# Edits to a minibinder against a MoaD/ThiS family protein

The target was a MoaD/ThiS family protein from a Deltaproteobacteria bacterium.

Target sequence: MKVLVNFGGLPILFRTLKRKEFEFEFCGCTVRELIDELVSQYGEPFKKAVLDNEGDVDVEIRILHNDTYLMEDRMGTSLEEGDFLAFRGACLG

Starting binder sequence: GPSGGPPLTEEELKEFARFFIDEAQEWVKELGPEAYYAVRAYYDRILSPEEREIFLPLAAKYWKEAQ

This is the structural model for those sequences.
Amino acid sequence: MKVLVNFGGLPILFRTLKRKEFEFEFCGCTVRELIDELVSQYGEPFKKAVLDNEGDVDVEIRILHNDTYLMEDRMGTSLEEGDFLAFRGACLG
Amino acid sequence: GPSGGPPLTEEELKEFARFFIDEAQEWVKELGPEAYYAVRAYYDRILSPEEREIFLPLAAKYWKEAQ
């Protein structure tokens, strides 16, 4: 499936991604599967910037799914073709 | 693509500076004008000295334009 991803408040990722927002295609239908493919394509710099030690998106990074910030079981959230996901770091914290 | 990669180009540093300005405007609105320097420090610490030489004048220019 193809989704639109956006990364804000995460300047360390700029070297790896070089853009704030882009369409991303992956096999699957969950946030977990999206993240697994992003890690596969962008490697350790993405993993270190975005994931905690358990392989989940860091709790300090908010995930906006369309118009809703994810709260519980964020990684298991189901996605649909053309969905928007924003990952928002806590710059000043 | 490879993580880290080669040094950022001038065009890439212009884009990076635009991202910095957007975030700095949000934090200055919330916390006041001193937040500009805190956000700038957060952004420039991922740059090499050579990249910082290009970034800092751009950041200053774009900040002035955004005021």
């Amino acid at each position: 499936m193809k989704v639109l991803v956006n990364f804000g408040g995460l300047p360390i990722l700029f070297r790896t991604l070089k853009r704030k927002e882009f369409e991303f295609e992956f096999c699957g239908c969950t946030v977990r599967e999206l993240i697994d493919e992003l890690v596969s394509q962008y490697g350790e710099p993405f993993k270190k910037a975005v994931l905690d030690n358990e392989g989940d998106v860091d709790v300090e990074i908010r995930i906006l799914h369309n118009d809703t910030y994810l709260m519980e079981d964020r990684m298991g959230t189901s996605l649909e073709e053309g969905d928007f996901l924003a990952f928002r770091g806590a710059c000043l914290g | 693509g490879p993580s880290g990669g080669p040094p950022l180009t001038e065009e890439e540093l212009k884009e990076f500076a635009r991202f910095f300005i957007d975030e700095a405007q949000e934090w200055v609105k919330e916390l006041g004008p001193e937040a500009y320097y805190a956000v700038r420090a957060y952004y420039d610490r991922i740059l090499s000295p050579e990249e910082r030489e290009i970034f800092l004048p751009l950041a200053a220019k774009y900040w002035k334009e955004a005021q």

All structures were predicted, and the binding outcomes were computed from them rather than measured.

## 1. E51→S

When E51→S was modeled, the complex with the target was strongly destabilized. E51, in binder helix 3, had formed a salt bridge with target R15, which a short, uncharged serine could not replace. That loss was a likely cause, although the design could not be placed reliably on the target.

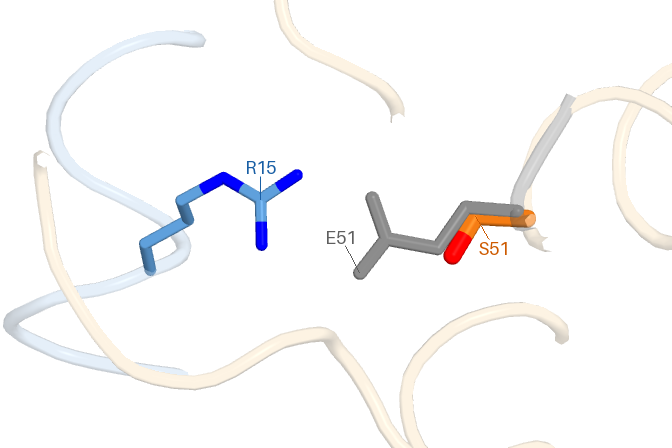
E51→S near target R15, overlaid on the parent pose, with the old side chain gray, the new one orange and the target blue. Dashes in these pictures mark polar contacts in a single prediction; the text goes by what most predictions agree on, which may be fewer bonds.

## 2. E23→L + I46→S

With E23→L + I46→S, predicted target engagement fell far below that of the parent sequence, and no dependable binding mode emerged. In binder helix 1, E23 had rested against target C91; in helix 2, I46 had contacted target I12 and made a backbone hydrogen bond to target R15. Serine plausibly gave up useful nonpolar surface, but the two edits could not be separated.

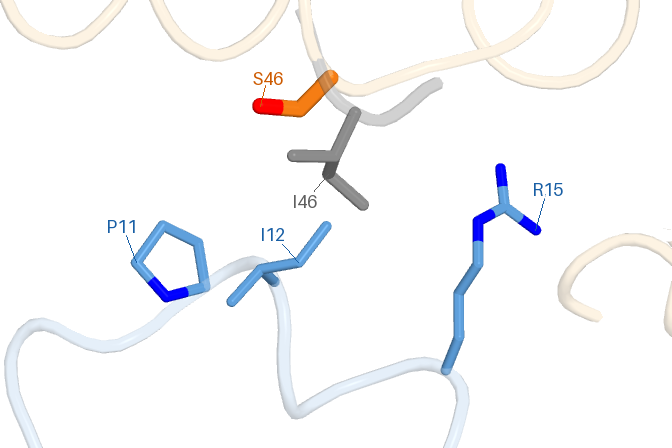
I46→S overlaid on the parent pose, with target P11, I12 and R15.

## 3. E15→A

The E15→A edit was roughly neutral for predicted binding and was not retained. Alanine contacted target F14 from binder helix 1, as glutamate had, suggesting that the carboxylate contributed little beside this aromatic ring.

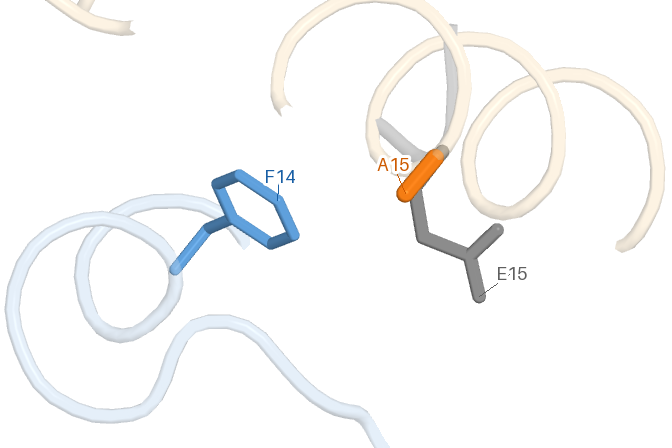
E15→A beside target F14.

## 4. E12→D

The computed effect of E12→D on binding, judged against the parent sequence, was an improvement, and the edit was carried forward. Both acids, in binder helix 1, contacted target F14 and K18 and formed a salt bridge with the lysine. The shorter aspartate may have held that charge pair with less flexibility. Binder L8 meanwhile lost contact with target K18.

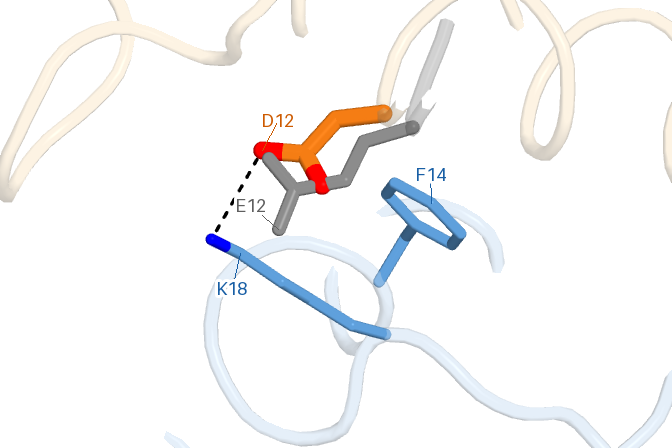
E12→D with target F14 and K18.

## 5. F19→R + E23→N

Against the target, the F19→R + E23→N design was predicted to perform far worse than the parent sequence, and its placement was uncertain. In binder helix 1, F19 had lain against target F14, R19 and K20, while E23 had contacted target C91 and hydrogen-bonded to the backbone of target G9. Arginine may have been repelled by the two basic target residues, and asparagine may have been too short to replace glutamate.

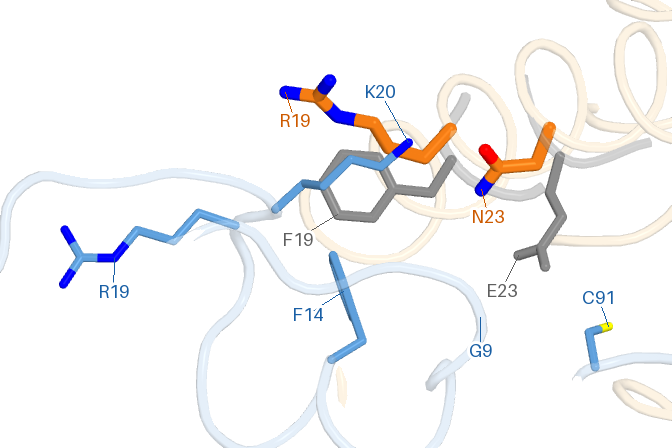
F19→R + E23→N overlaid on the parent pose, with target G9, F14, R19, K20 and C91.

## 6. E26→Y

When E26→Y was modeled, the complex was stabilized, and this design became the parent sequence. Neither residue at this position in binder helix 1 made a persistent contact with the target, so the contacts did not explain the gain.

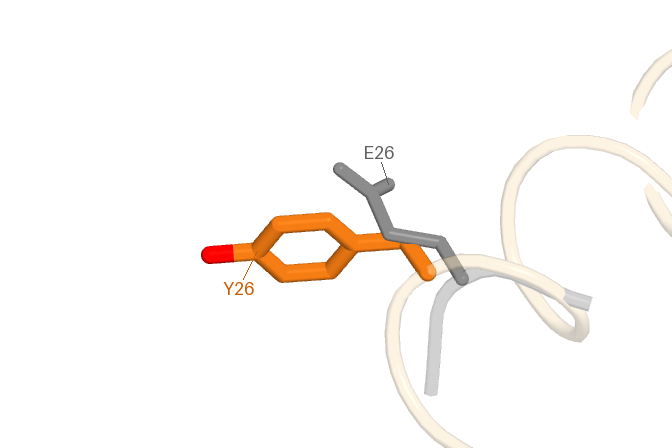
E26→Y, with no target residue close enough to be drawn.

## 7. L47→Y + E51→W

Modeled target engagement after L47→Y + E51→W was sharply reduced relative to the parent sequence, with no reliable bound arrangement. Binder loop residue L47 had only grazed target R15, whereas binder E51 had paired with its charge. As in design 1, removing the salt bridge was a plausible cause, though the two bulky rings could also have interfered.

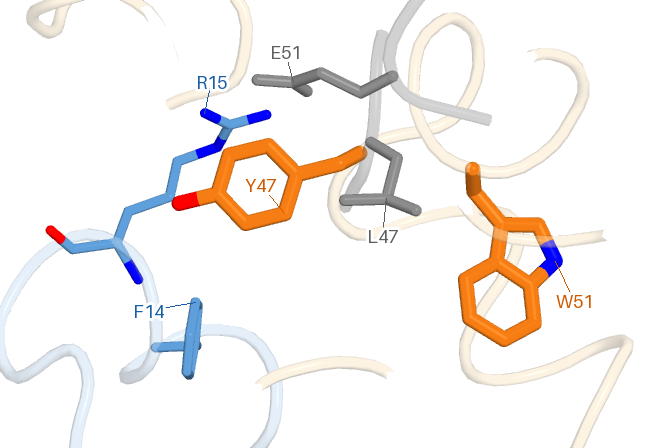
L47→Y + E51→W overlaid on the parent pose, with target F14 and R15.

## 8. G5→E + E15→L

The G5→E + E15→L edits helped predicted binding, and both were kept. In the binder's N-terminal loop, G5 had made no lasting contact, and E5 made only a marginal one with target R15. Binder L15 maintained the contact with target F14. Leucine may have suited that ring better, or replacing glycine may have steadied the loop; neither edit was tested alone.

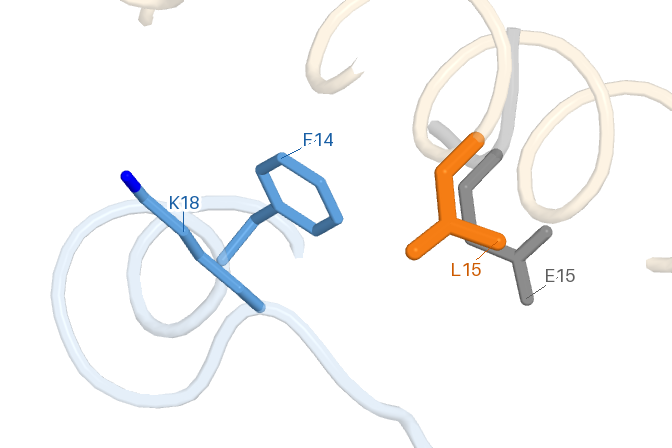
E15→L with target F14 and K18.

## 9. D12→E + F16→Y

Judged against the parent sequence, the effect of D12→E + F16→Y was a reduction in predicted binding. Both positions in binder helix 1 kept their partners: residue 12 still met target F14 and formed a salt bridge with target K18, and residue 16 still met target P11 and F14. Undoing the edit from design 4 could have accounted for the decline, leaving the effect of tyrosine's hydroxyl unresolved.

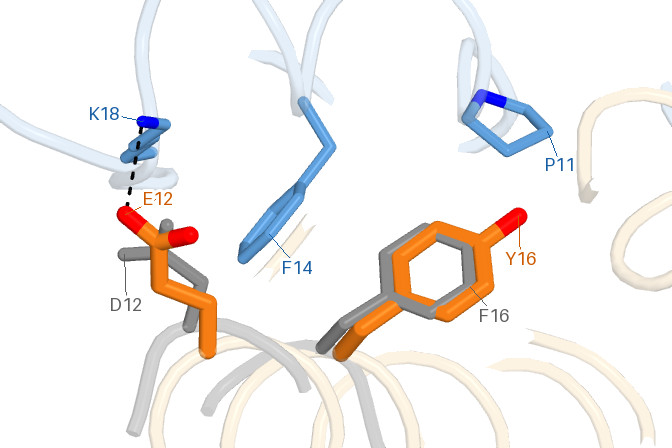
D12→E + F16→Y with target P11, F14 and K18.

## 10. I46→Y

Against the target, the I46→Y design performed better in the predictions than the parent sequence and replaced it. Like isoleucine, tyrosine in binder helix 2 contacted target P11 and I12 and made a backbone hydrogen bond to target R15. The partners were unchanged, but the broader side chain may have covered them better, since aromatic rings often stack favorably on proline.

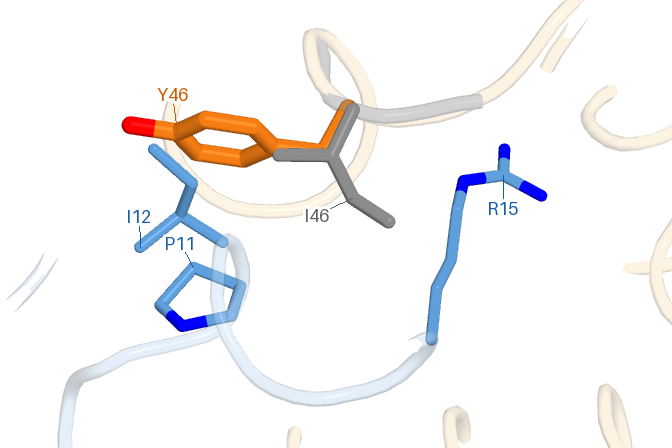
I46→Y with target P11, I12 and R15.

## 11. L15→F

When L15→F was modeled, the complex was greatly destabilized. Phenylalanine contacted target F14 from binder helix 1, just as leucine had, so no lost contact explained the result. A rigid ring may have fitted poorly beside a target residue already surrounded by binder L8, D12, F16 and F19.

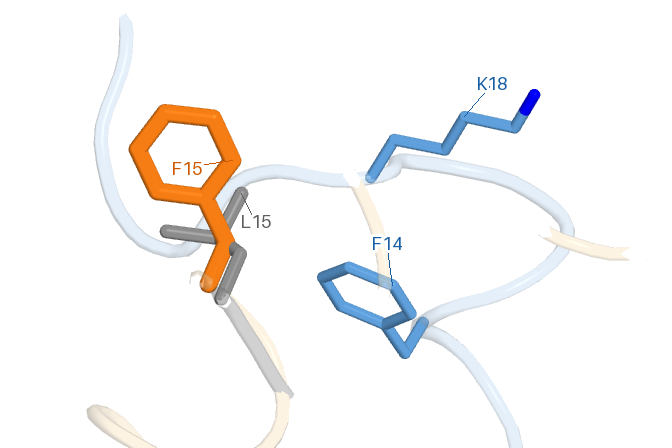
L15→F with target F14 and K18.

## 12. L15→Y

L15→Y left computed target engagement far below that of the parent sequence. Tyrosine still met target F14, while binder E5 settled against target R15 and binder L31 lost contact with target L92. These shifts suggested that the binder had moved to accommodate the ring, consistent with a poor fit for both aromatics tried here.

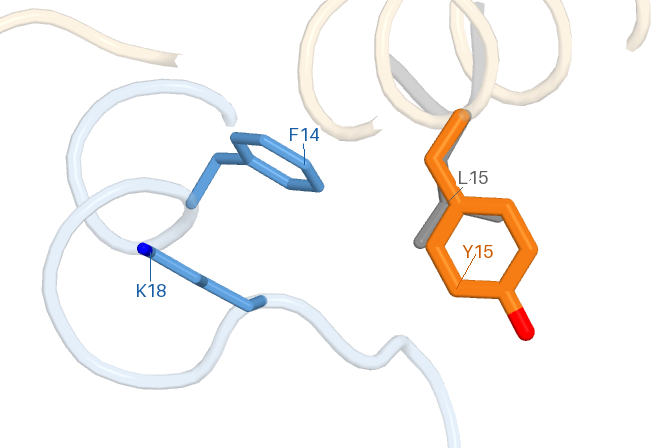
L15→Y with target F14 and K18.

## 13. A35→Q

The A35→Q edit hurt predicted binding. Both residues, in binder helix 2, only brushed target L92, but with glutamine, binder L31 and A38 lost their contacts with that leucine and binder W27 lost target G93. The longer, polar side chain appeared to disturb the nonpolar cluster around it.

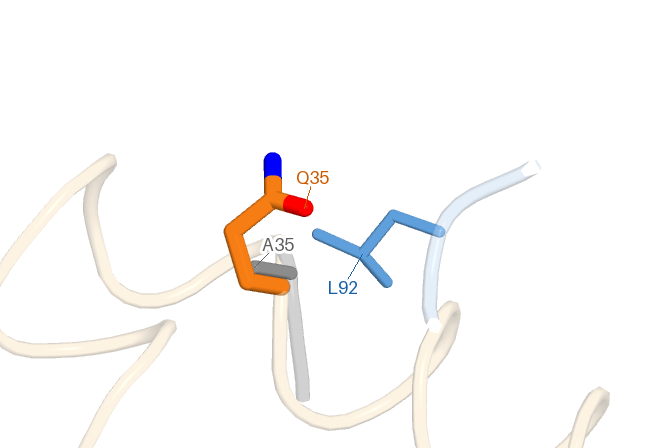
A35→Q beside target L92.

## 14. E5→V

The modeled effect of E5→V on binding was about neutral, and the parent sequence kept E5. Valine, like glutamate, made only a glancing contact with target R15 from the binder loop. A negative charge here was therefore unlikely to have driven the gain in design 8.

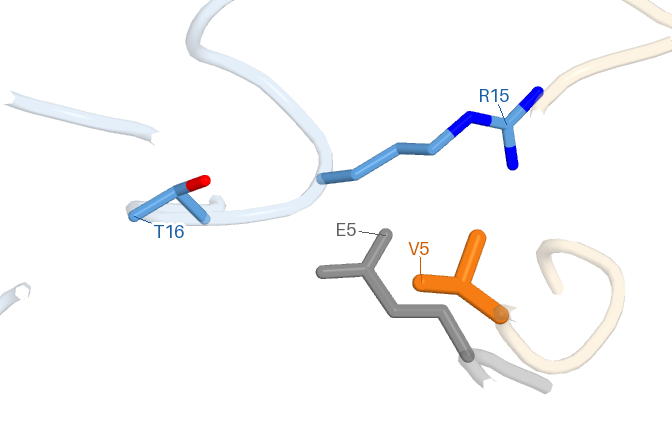
E5→V with target R15 and T16.

## 15. L8→M + L47→M

The L8→M + L47→M design was computed to perform far worse against the target than the parent sequence. Both binder loop positions kept their contacts, residue 8 with target F14 and R15 and residue 47 marginally with target R15, and binder E5 gained a contact with the same arginine. The contacts did not explain the large decline or show which edit caused it.

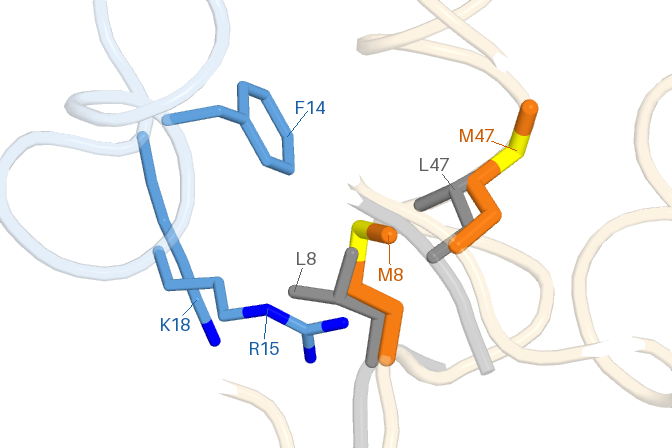
L8→M + L47→M with target F14, R15 and K18.

## 16. E51→W

When E51→W was modeled alone, the complex was severely destabilized. The salt bridge from binder helix 3 to target R15 disappeared, and tryptophan found no stable contact in its place. A small and a large uncharged replacement had now each been costly, pointing to the negative charge as the important feature.

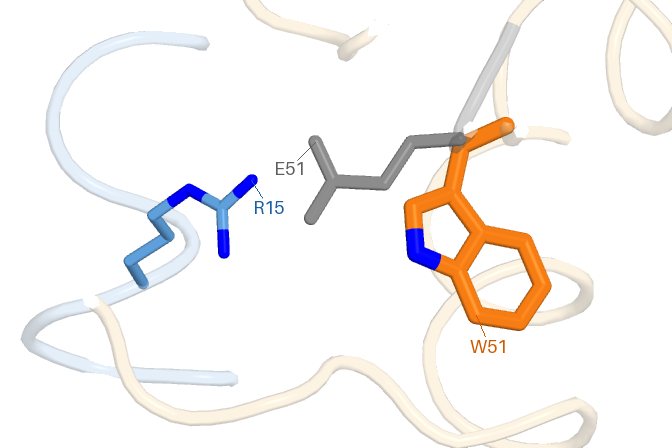
E51→W near target R15.

## 17. Y43→V

With Y43→V, predicted target engagement was much lower than that of the parent sequence, and the binder had no well-defined position on the target. Y43, in binder helix 2, had rested on target P11. Valine probably lacked the reach to replace that ring, and its β-branched shape may also have suited the helix less well.

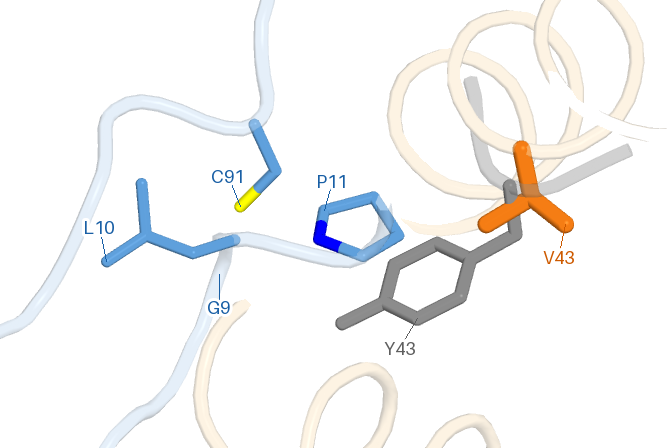
Y43→V overlaid on the parent pose, with target G9, L10, P11 and C91.

## 18. W27→F + V39→I

The W27→F + V39→I edits weakened modeled binding. W27, in binder helix 1, had spanned target C91, L92 and G93, and V39, in binder helix 2, had contacted target C91 and L92. Each replacement retained only target L92. Reduced coverage of the target's C-terminal tail was a likely cause, though neither edit was isolated.

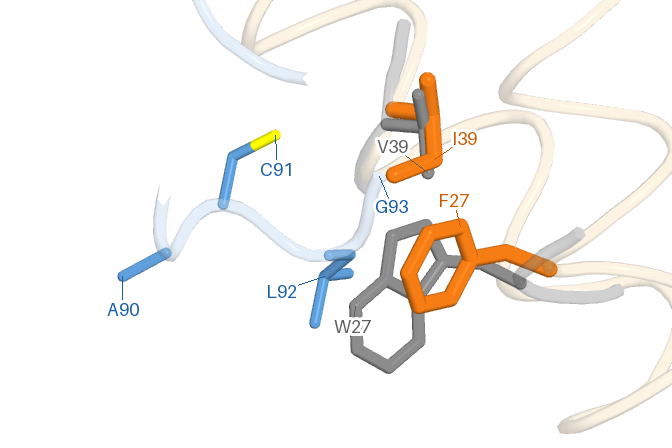
W27→F + V39→I with target A90, C91, L92 and G93.

## 19. L8→G + A38→F

The predicted effect of L8→G + A38→F on binding, judged against the parent sequence, was a large reduction. Glycine removed the binder loop's leucine contacts with target F14 and R15. In binder helix 2, F38 only skimmed target L92, against which alanine had fitted closely; binder L31 also lost target L92, and binder W27 lost target G93. Lost packing at one site, crowding at the other, or both could have been responsible.

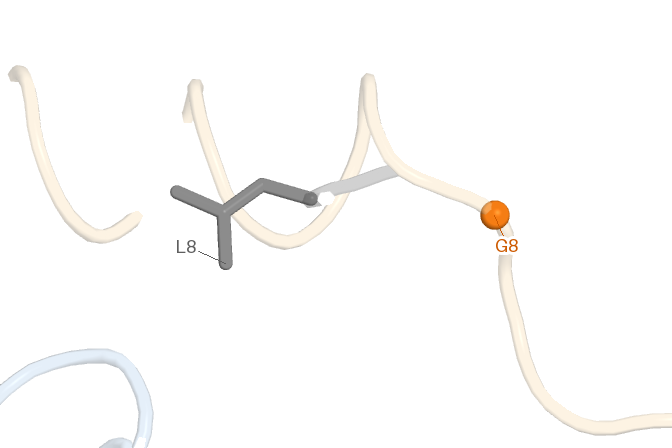
L8→G, with the parent binder overlaid on the new pose and no target residue close enough to be drawn.

## Final design and target preferences

Design 10 was the best overall, carrying G5→E + E12→D + E15→L + E26→Y + I46→Y. Its interface was modeled with confidence, and its predicted binding was far better than that of the starting sequence.

Final binder sequence: GPSGEPPLTEEDLKLFARFFIDEAQYWVKELGPEAYYAVRAYYDRYLSPEEREIFLPLAAKYWKEAQ

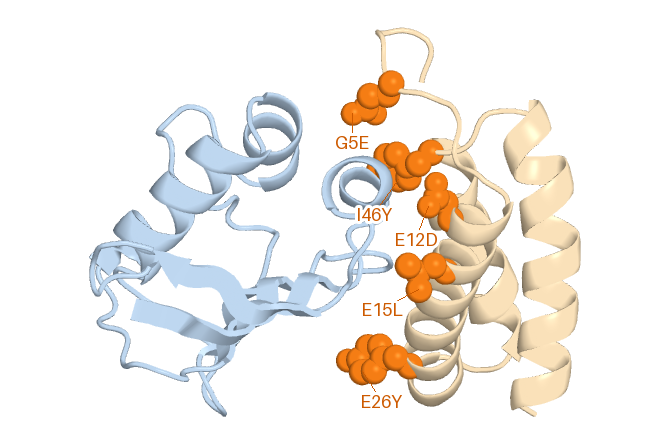
The final complex, with the target pale blue, the binder pale orange and side chains that differ from the start as orange spheres.

The predictions favored nonpolar coverage of the target's helical P11, I12 and F14. Binder L8, L15, F16 and F19 surrounded target F14, and the rings of binder F16, Y42, Y43 and Y46 met target P11. Tyrosine was preferred over isoleucine at binder position 46 and over valine at 43, whereas aromatics at 15 were strongly disfavored.

Acidic binder residues complemented the neighboring positive charges. Glutamate at 51 paired with target R15, and every design lacking it fared far worse. Aspartate was preferred over glutamate at 12, opposite target K18. Binder D22 paired with target K20 but was never edited, and binder Y26 was favored without a steady contact.

At the target's C91–G93 tail, the predictions favored keeping binder W27, L31 and V39 alongside the small A35 and A38, although much of that evidence came from paired edits. Overall, they favored a binder that kept its salt bridges and its rings against target P11, while avoiding aromatics at position 15 and added bulk beside target L92.